Engineer: What surface does this nanobody cover on its target, a toxin from Jannaschia aquimarina?

Analyst: One face of a helix, with a neighbouring strand and loops. All structures and binding outcomes here are computed predictions, not measurements.

Engineer: The target is: MGERWTLTQRAEGDLADIWRFGVRKWSIEQADRYQDAILDVLDMLGRHPGIAPRRDHLLPGLRAFPHASHVIFYRATDPDRGGIEILRIGHGRQDWSALIR

The starting binder, numbered sequentially rather than by an antibody scheme, is: QVQLVESGGGLVQAGGSLRLSCTASGRTDDIRYAAWFRQAPGKEREFLATVLNSGGSTYYMDSVKGRFTISRDKGKNTVYLQMDSLKPEDTAVYYCTAGLKPRSRSDYWGQGTQVTVSS

The predicted pose of the binder on its target:
């Protein structure tokens, strides 16, 4: 059983930062629940890459899926198998063009 | 290990409403999200809406936002698609799907239910 999604180094850092912020702001339990929810979204997007709208003006092939206060930025890596690469996980109020660069 | 059965399809006049149901059985505790898709003749299967298990967050395609509502009754292991203001272009076979943990490559899909909207 293989993952249908991968994280860039920047996205791995984003996910870790989100978890650490959640621990500091709320609790370990709440941070873990939020991370599990993000991972479930990644699984869904990997299985169905076309769910999120395209944001080609930011980066060709880029898609952005909003989840709670964050946005997951990804692109398809294998259109025949449905794999995706997660480029960034940013806050919804961030400047998206600066985040993607 | 999960079986999905759709129901509630049928013939309805334009402007009418239908409620589709998707009932899950088997090892349903591992379901992490459910979604509705549809496929009209000669077209590719189209995503419509999804609901996440954690927190109950929902997401919709723009073409159905405001007309369709996805919801879940966890006690009955059932996901609903309430379809209002139906149009002839909504005519399609509607499918539900579910994603499970541990993460597997297999999606679970129902058999589909026909929705026909007459003008």
């Amino acid at each position: 059983m293989g993952e249908r999604w991968t994280l860039t180094q920047r996205a791995e850092g984003d996910l870790a930062d989100i978890w650490r912020f959640g621990v500091r702001k709320w609790s370990i339990e709440q941070a873990d629940r939020y991370q599990d929810a993000i991972l479930d979204v990644l699984d869904m997007l990997g299985r169905h890459p076309g769910i999120a709208p395209r944001r080609d003006h930011l980066l060709p092939g880029l898609r952005a899926f909003p989840h709670a206060s964050h946005v997951i930025f990804y692109r398809a890596t294998d259109p025949d198998r449905g794999g995706i690469e997660i480029l960034r996980i940013g806050h919804g109020r961030q400047d998206w063009s600066a985040l993607i660069r | 290990q999960v079986q999905l059965v759709e129901s509630g399809g049928g013939l309805v006049q334009a402007g009418g409403s239908l409620r589709l149901s998707c009932t899950a059985s088997g090892r349903t505790d591992d379901i992490r999200y459910a979604a509705w898709f549809r496929q009209a003749p000669g077209k590719e299967r189209e995503f419509l809406a999804t609901v996440l298990n954690s927190g109950g967050s929902t997401y919709y395609m723009d073409s159905v936002k405001g007309r369709f509502t996805i919801s879940r009754d966890k006690g009955k292991n059932t996901v609903y698609l309430q379809m209002d203001s139906l149009k002839p272009e909504d005519t399609a076979v509607y499918y539900c799907t579910a994603g499970l943990k541990p993460r597997s490559r297999s999606d679970y899909w129902g058999q589909g239910t026909q929705v026909t909207v007459s003008s």

Round one is Tyr33Ser in CDR1, where the tyrosine rests on target Met44. Gain or loss for binding?

Analyst: A large predicted loss, with no reliable pose. Serine is probably too small to cover the methionine.

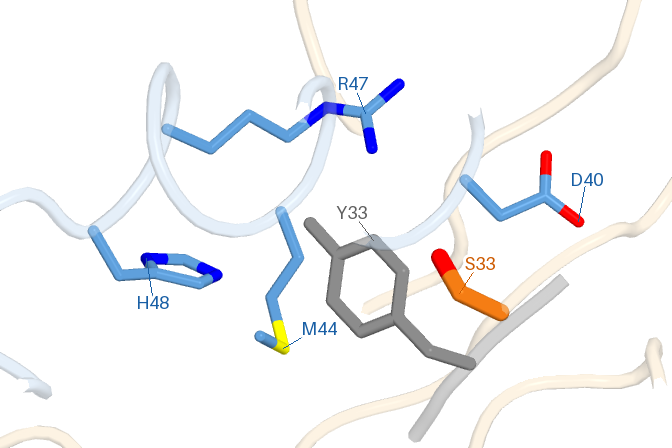
Tyr33Ser near target Met44, with the old side chain gray, the new one orange and target residues blue. Here and below, any dashes link polar atoms that lie close in one sampled model; the text counts only contacts that most of the models share.

Engineer: Leu52 in CDR2 touches target Val41 and Met44. How would binding shift with Leu52Lys?

Analyst: It would likely weaken sharply, and no convincing pose emerges. A charge probably sits badly on that nonpolar patch.

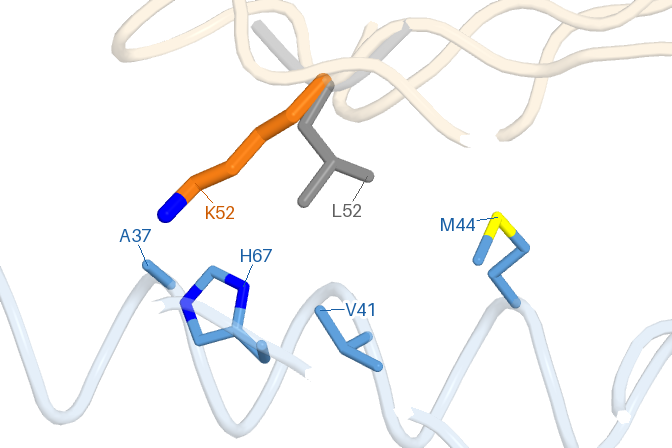
Leu52Lys, laid onto the earlier pose, near target Val41 and Met44.

Engineer: Could Tyr59Leu weaken the interaction? That CDR2 tyrosine lies against target Phe65 and Pro66.

Analyst: Yes, it likely does, and the pose becomes uncertain. Those target rings may need a flat aromatic partner.

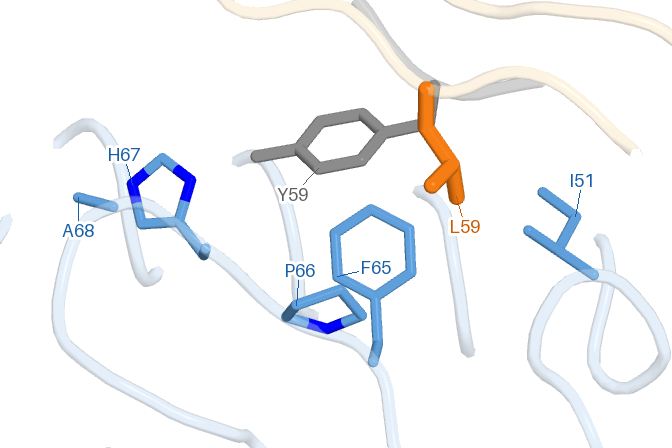
Tyr59Leu near target Phe65 and Pro66.

Engineer: Ser54 in CDR2 only grazes target Arg33 and Ala37. Would Ser54Ile help or hurt?

Analyst: A predicted gain, so this becomes the working design. Isoleucine settles against target Arg33, Asp36 and Ala37, probably covering helix surface that serine left open.

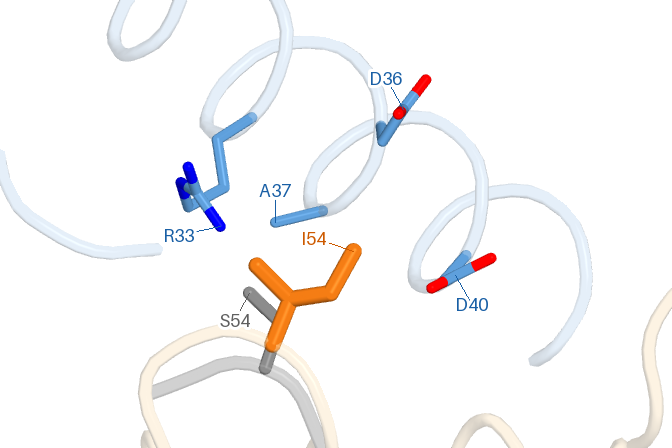
Ser54Ile near target Arg33, Asp36 and Ala37.

Engineer: Binder Leu52 now touches target Val41. What would Leu52Phe do to binding?

Analyst: Probably strengthen it, and the edit stays. The ring spans target Asp40, Val41, Met44 and Phe65, apparently filling the space between helix and strand. Binder Arg32 also gains a salt bridge to target Asp40.

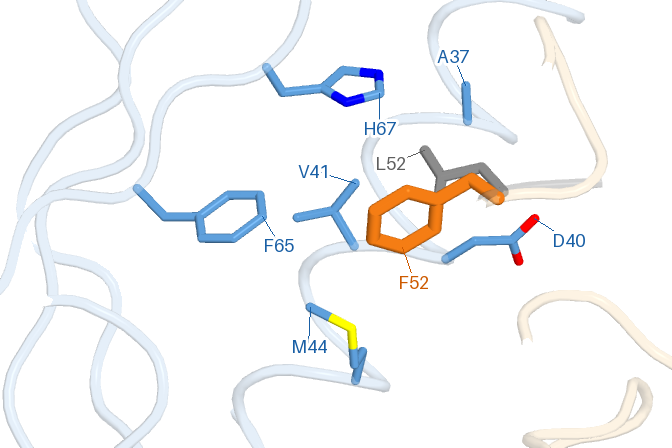
Leu52Phe near target Asp40, Val41, Met44 and Phe65.

Engineer: Ser57 in CDR2 brushes target His67. Could Ser57Pro weaken things?

Analyst: Yes, that is the prediction. Proline leans on His67, but binder Ile54 loses its helix contacts. Despite new CDR3 bonds to target Arg4, a stiffened CDR2 may fit less well.

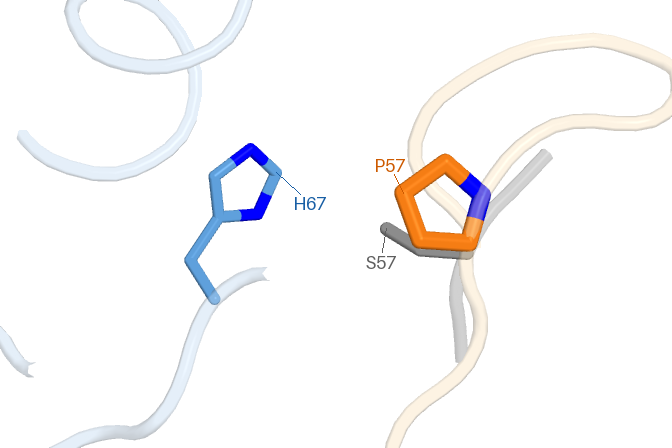
Ser57Pro beside target His67.

Engineer: Ser104 in CDR3 makes a backbone hydrogen bond with target Arg47. Is Ser104Gly a gain or a loss?

Analyst: Neither, by prediction, so serine stays. Glycine keeps that bond and adds others to target Gly2 and Asp43, while binder Asp107 loses its salt bridge to Arg47. The changes may cancel.

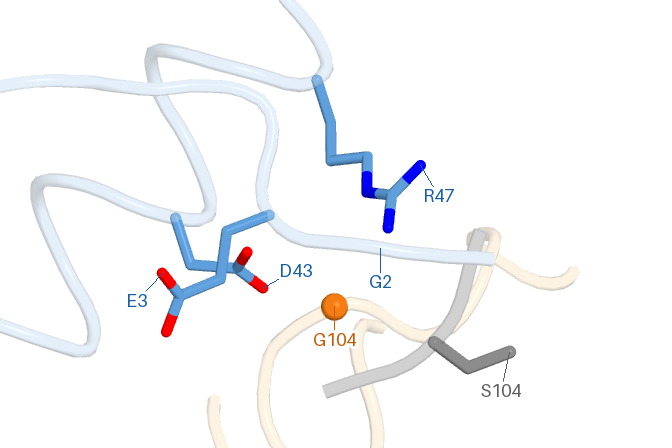
Ser104Gly near target Gly2, Asp43 and Arg47.

Engineer: Gly55 in CDR2 hardly reaches target Arg33. How would binding respond to Gly55Leu?

Analyst: It would probably strengthen, and leucine joins the working design. It nestles against target Tyr34 and Ala37, plausibly burying nonpolar surface that glycine cannot. Binder Phe52 now reaches target His67, and Ile54 hydrogen-bonds to Arg33 through the backbone.

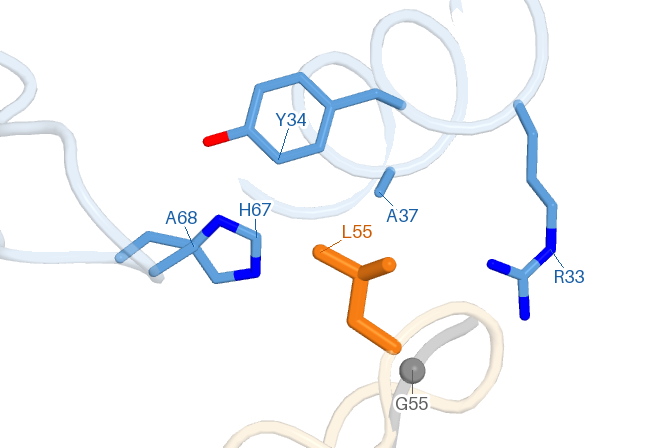
Gly55Leu near target Arg33, Tyr34 and Ala37.

Engineer: Next is Phe52Ile/Leu55Met/Tyr59Trp/Arg103Lys. Phe52 spans helix and strand, Leu55 covers target Tyr34 and Ala37, Tyr59 meets Ile51, Phe65 and Pro66, and Arg103 in CDR3 pairs with Asp40 and Asp43. Could the set weaken binding?

Analyst: Yes, the predicted drop is large. Methionine and tryptophan keep the old contacts, and lysine pairs with target Glu3 instead. Isoleucine retains only Val41 and Met44, making the missing ring a suspect, though no edit is isolated.

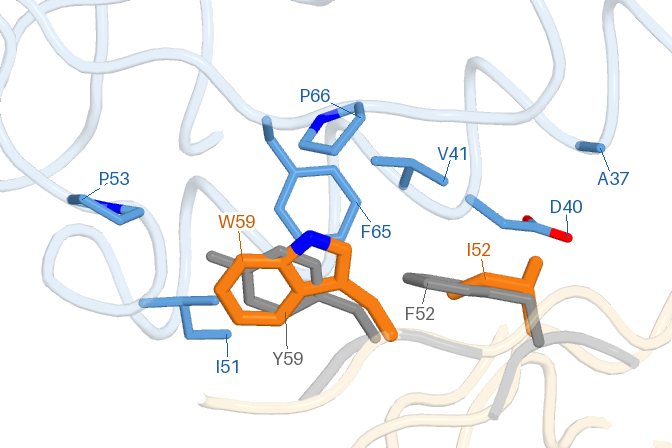
Tyr59Trp and Phe52Ile near target Val41, Ile51, Phe65 and Pro66.

Engineer: Take Arg32Leu/Arg103Lys/Ser104Ala/Asp107Thr. Arg32 in CDR1 touches target Asp40, Arg103 pairs with Asp40 and Asp43, Ser104 skims Gly2 and Arg47, and Asp107 pairs with Arg47. Gain or loss?

Analyst: A large predicted loss. Leucine still touches Asp40, lysine and alanine make no lasting contact, and threonine only hydrogen-bonds to Arg47. Losing several charge pairs together may explain it.

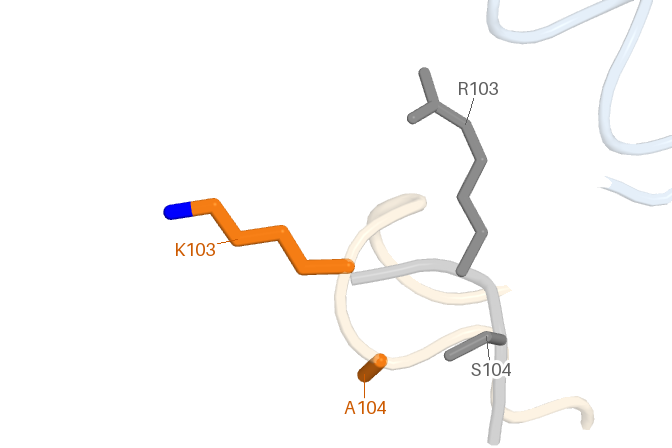
Arg103Lys and Ser104Ala, with the old binder laid onto the new pose and no target residue close enough to draw.

Engineer: Binder Phe52 contacts target Asp40, Val41, Met44, Phe65 and His67. How would binding shift with Phe52Trp?

Analyst: It would likely weaken. Tryptophan touches the same residues, but binder Tyr59 loses target Ile51. Perhaps the larger ring nudges its neighbours, though the contacts don't settle it.

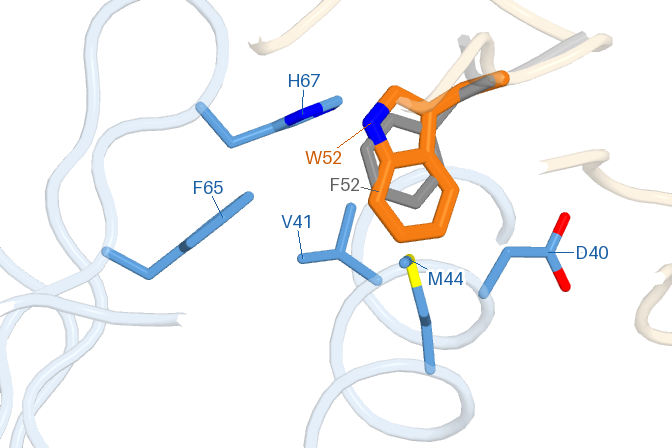
Phe52Trp near target Val41, Met44, Phe65 and His67.

Engineer: Could Leu55Val weaken the interaction, with that leucine resting on target Tyr34 and Ala37?

Analyst: Yes, it likely does. Valine loses Tyr34 and only grazes Ala37 and His67, so it seems too short.

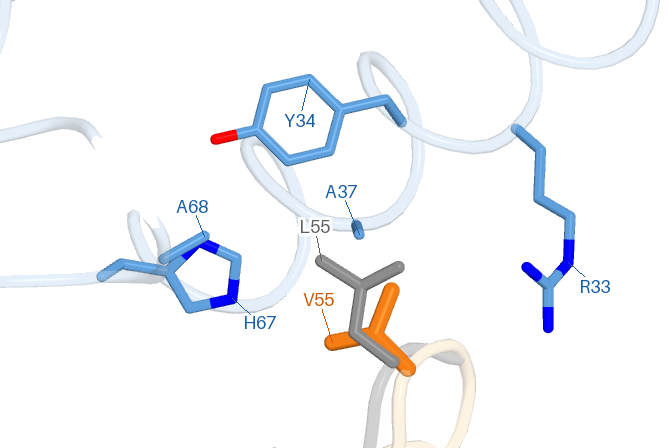
Leu55Val near target Tyr34, Ala37 and His67.

Engineer: And Phe52Val, replacing the ring between the target's helix and strand: gain or loss?

Analyst: A large predicted loss. Valine touches only target Ala37, and binder Ile54, Ser57 and Tyr59 all give up interactions. Phenylalanine probably seats the whole loop.

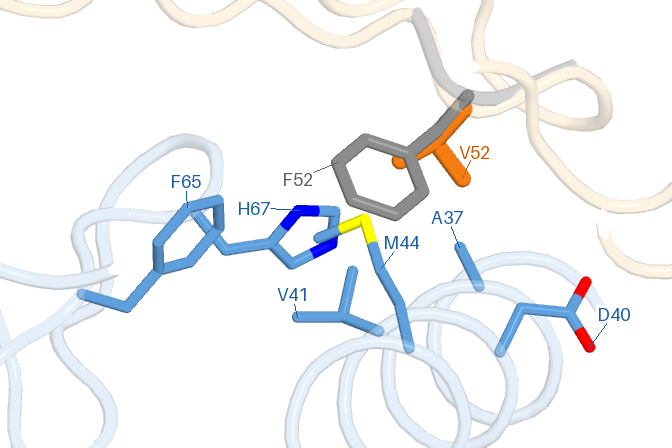
Phe52Val near target Ala37, Val41, Met44 and Phe65.

Engineer: Leu100 in CDR3 has no lasting contact with the target. What would Leu100Thr do to binding?

Analyst: Probably little, so leucine remains for this round. Threonine gains a backbone hydrogen bond with target Arg47, while salt bridges reshuffle elsewhere. The side chain seems to matter little.

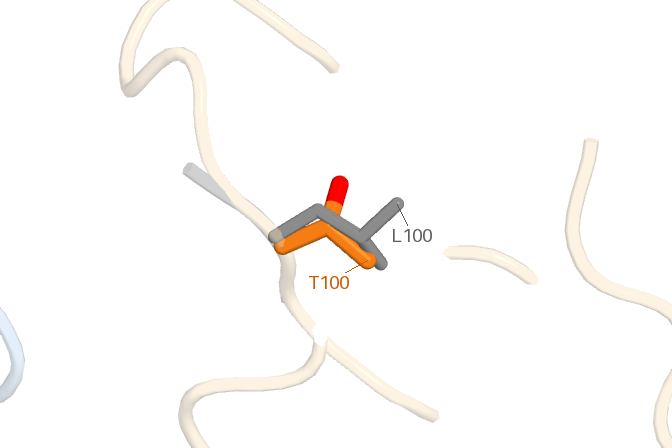
Leu100Thr, with no target residue close enough to draw.

Engineer: Could Arg103Lys alone weaken binding? The arginine forms salt bridges with target Asp40 and Asp43.

Analyst: Unlikely; it should stay similar, and the working design is unchanged. Lysine touches Asp43 without either bridge, suggesting they add little. This edit alone doesn't explain the earlier combined losses.

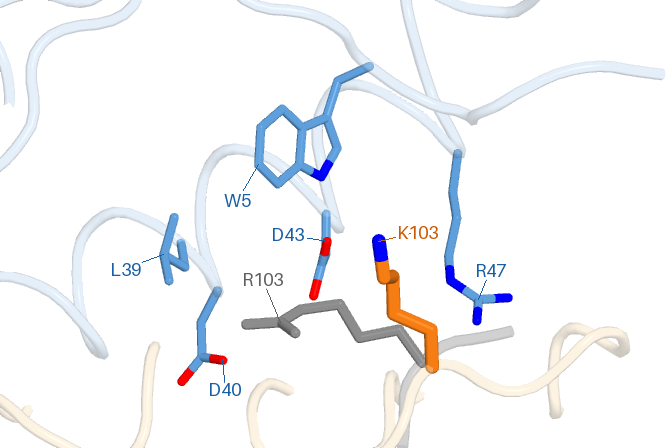
Arg103Lys near target Asp40 and Asp43.

Engineer: Consider Asn53Phe/Ser57Thr/Leu100Thr/Asp107Glu. Asn53 in CDR2 and Leu100 lack steady contacts, Ser57 hydrogen-bonds to target His67, and Asp107 pairs with Arg47. Gain or loss?

Analyst: A predicted gain, and all are kept. Binder Thr57 holds the hydrogen bond and also presses on His67. Glu107 trades the salt bridge for packing on target Arg47 and His48, plus a hydrogen bond to His48. Binder Phe53 and Thr100 make no stable contact. A closer fit at the histidines may help, but no single edit can take the credit.

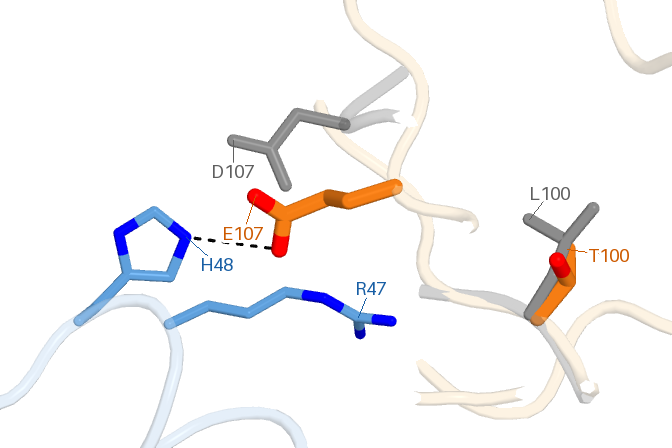
Asp107Glu and Leu100Thr, shown with target Arg47 and His48.

Engineer: Which design is best overall?

Analyst: That one, predicted to bind far better than the start, with a confident interface. It carries Leu52Phe/Asn53Phe/Ser54Ile/Gly55Leu/Ser57Thr/Leu100Thr/Asp107Glu and reads: QVQLVESGGGLVQAGGSLRLSCTASGRTDDIRYAAWFRQAPGKEREFLATVFFILGTTYYMDSVKGRFTISRDKGKNTVYLQMDSLKPEDTAVYYCTAGTKPRSRSEYWGQGTQVTVSS

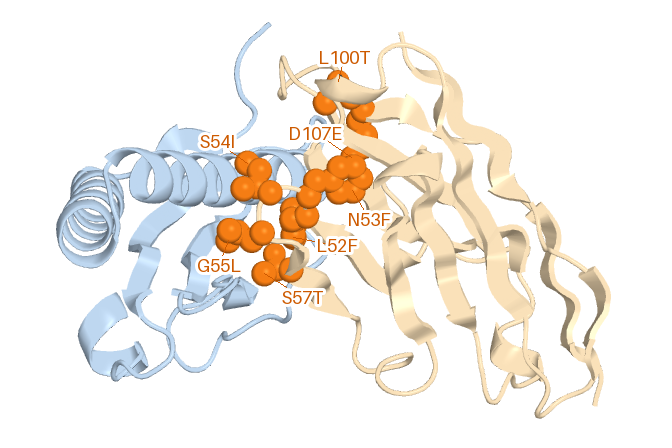
The final complex, with the target pale blue, the binder pale orange and side chains that differ from the start as orange spheres.

Engineer: So what does this target want from a binder?

Analyst: The predictions favor nonpolar packing, mostly from CDR2. Binder position 52 suits phenylalanine, bridging target Val41 and Met44 to Phe65 and His67. Isoleucine at 54 and leucine at 55 cover the helix around target Ala37. The tyrosines are worth keeping, 33 on target Met44 and 59 on Phe65 and Pro66. Binder Thr57 and Glu107 fit the target histidines, though their benefit appears only within a group. Framework Phe37 and Trp109 rest on target His48, and Phe47 on Ile51, all untested by edits.

The predictions disfavor lysine, valine or tryptophan at binder position 52, serine at 33, valine at 55, proline at 57 and leucine at 59. Single CDR3 edits at 100, 103 and 104 change predicted binding little, but stripping several charge pairs at once looks risky.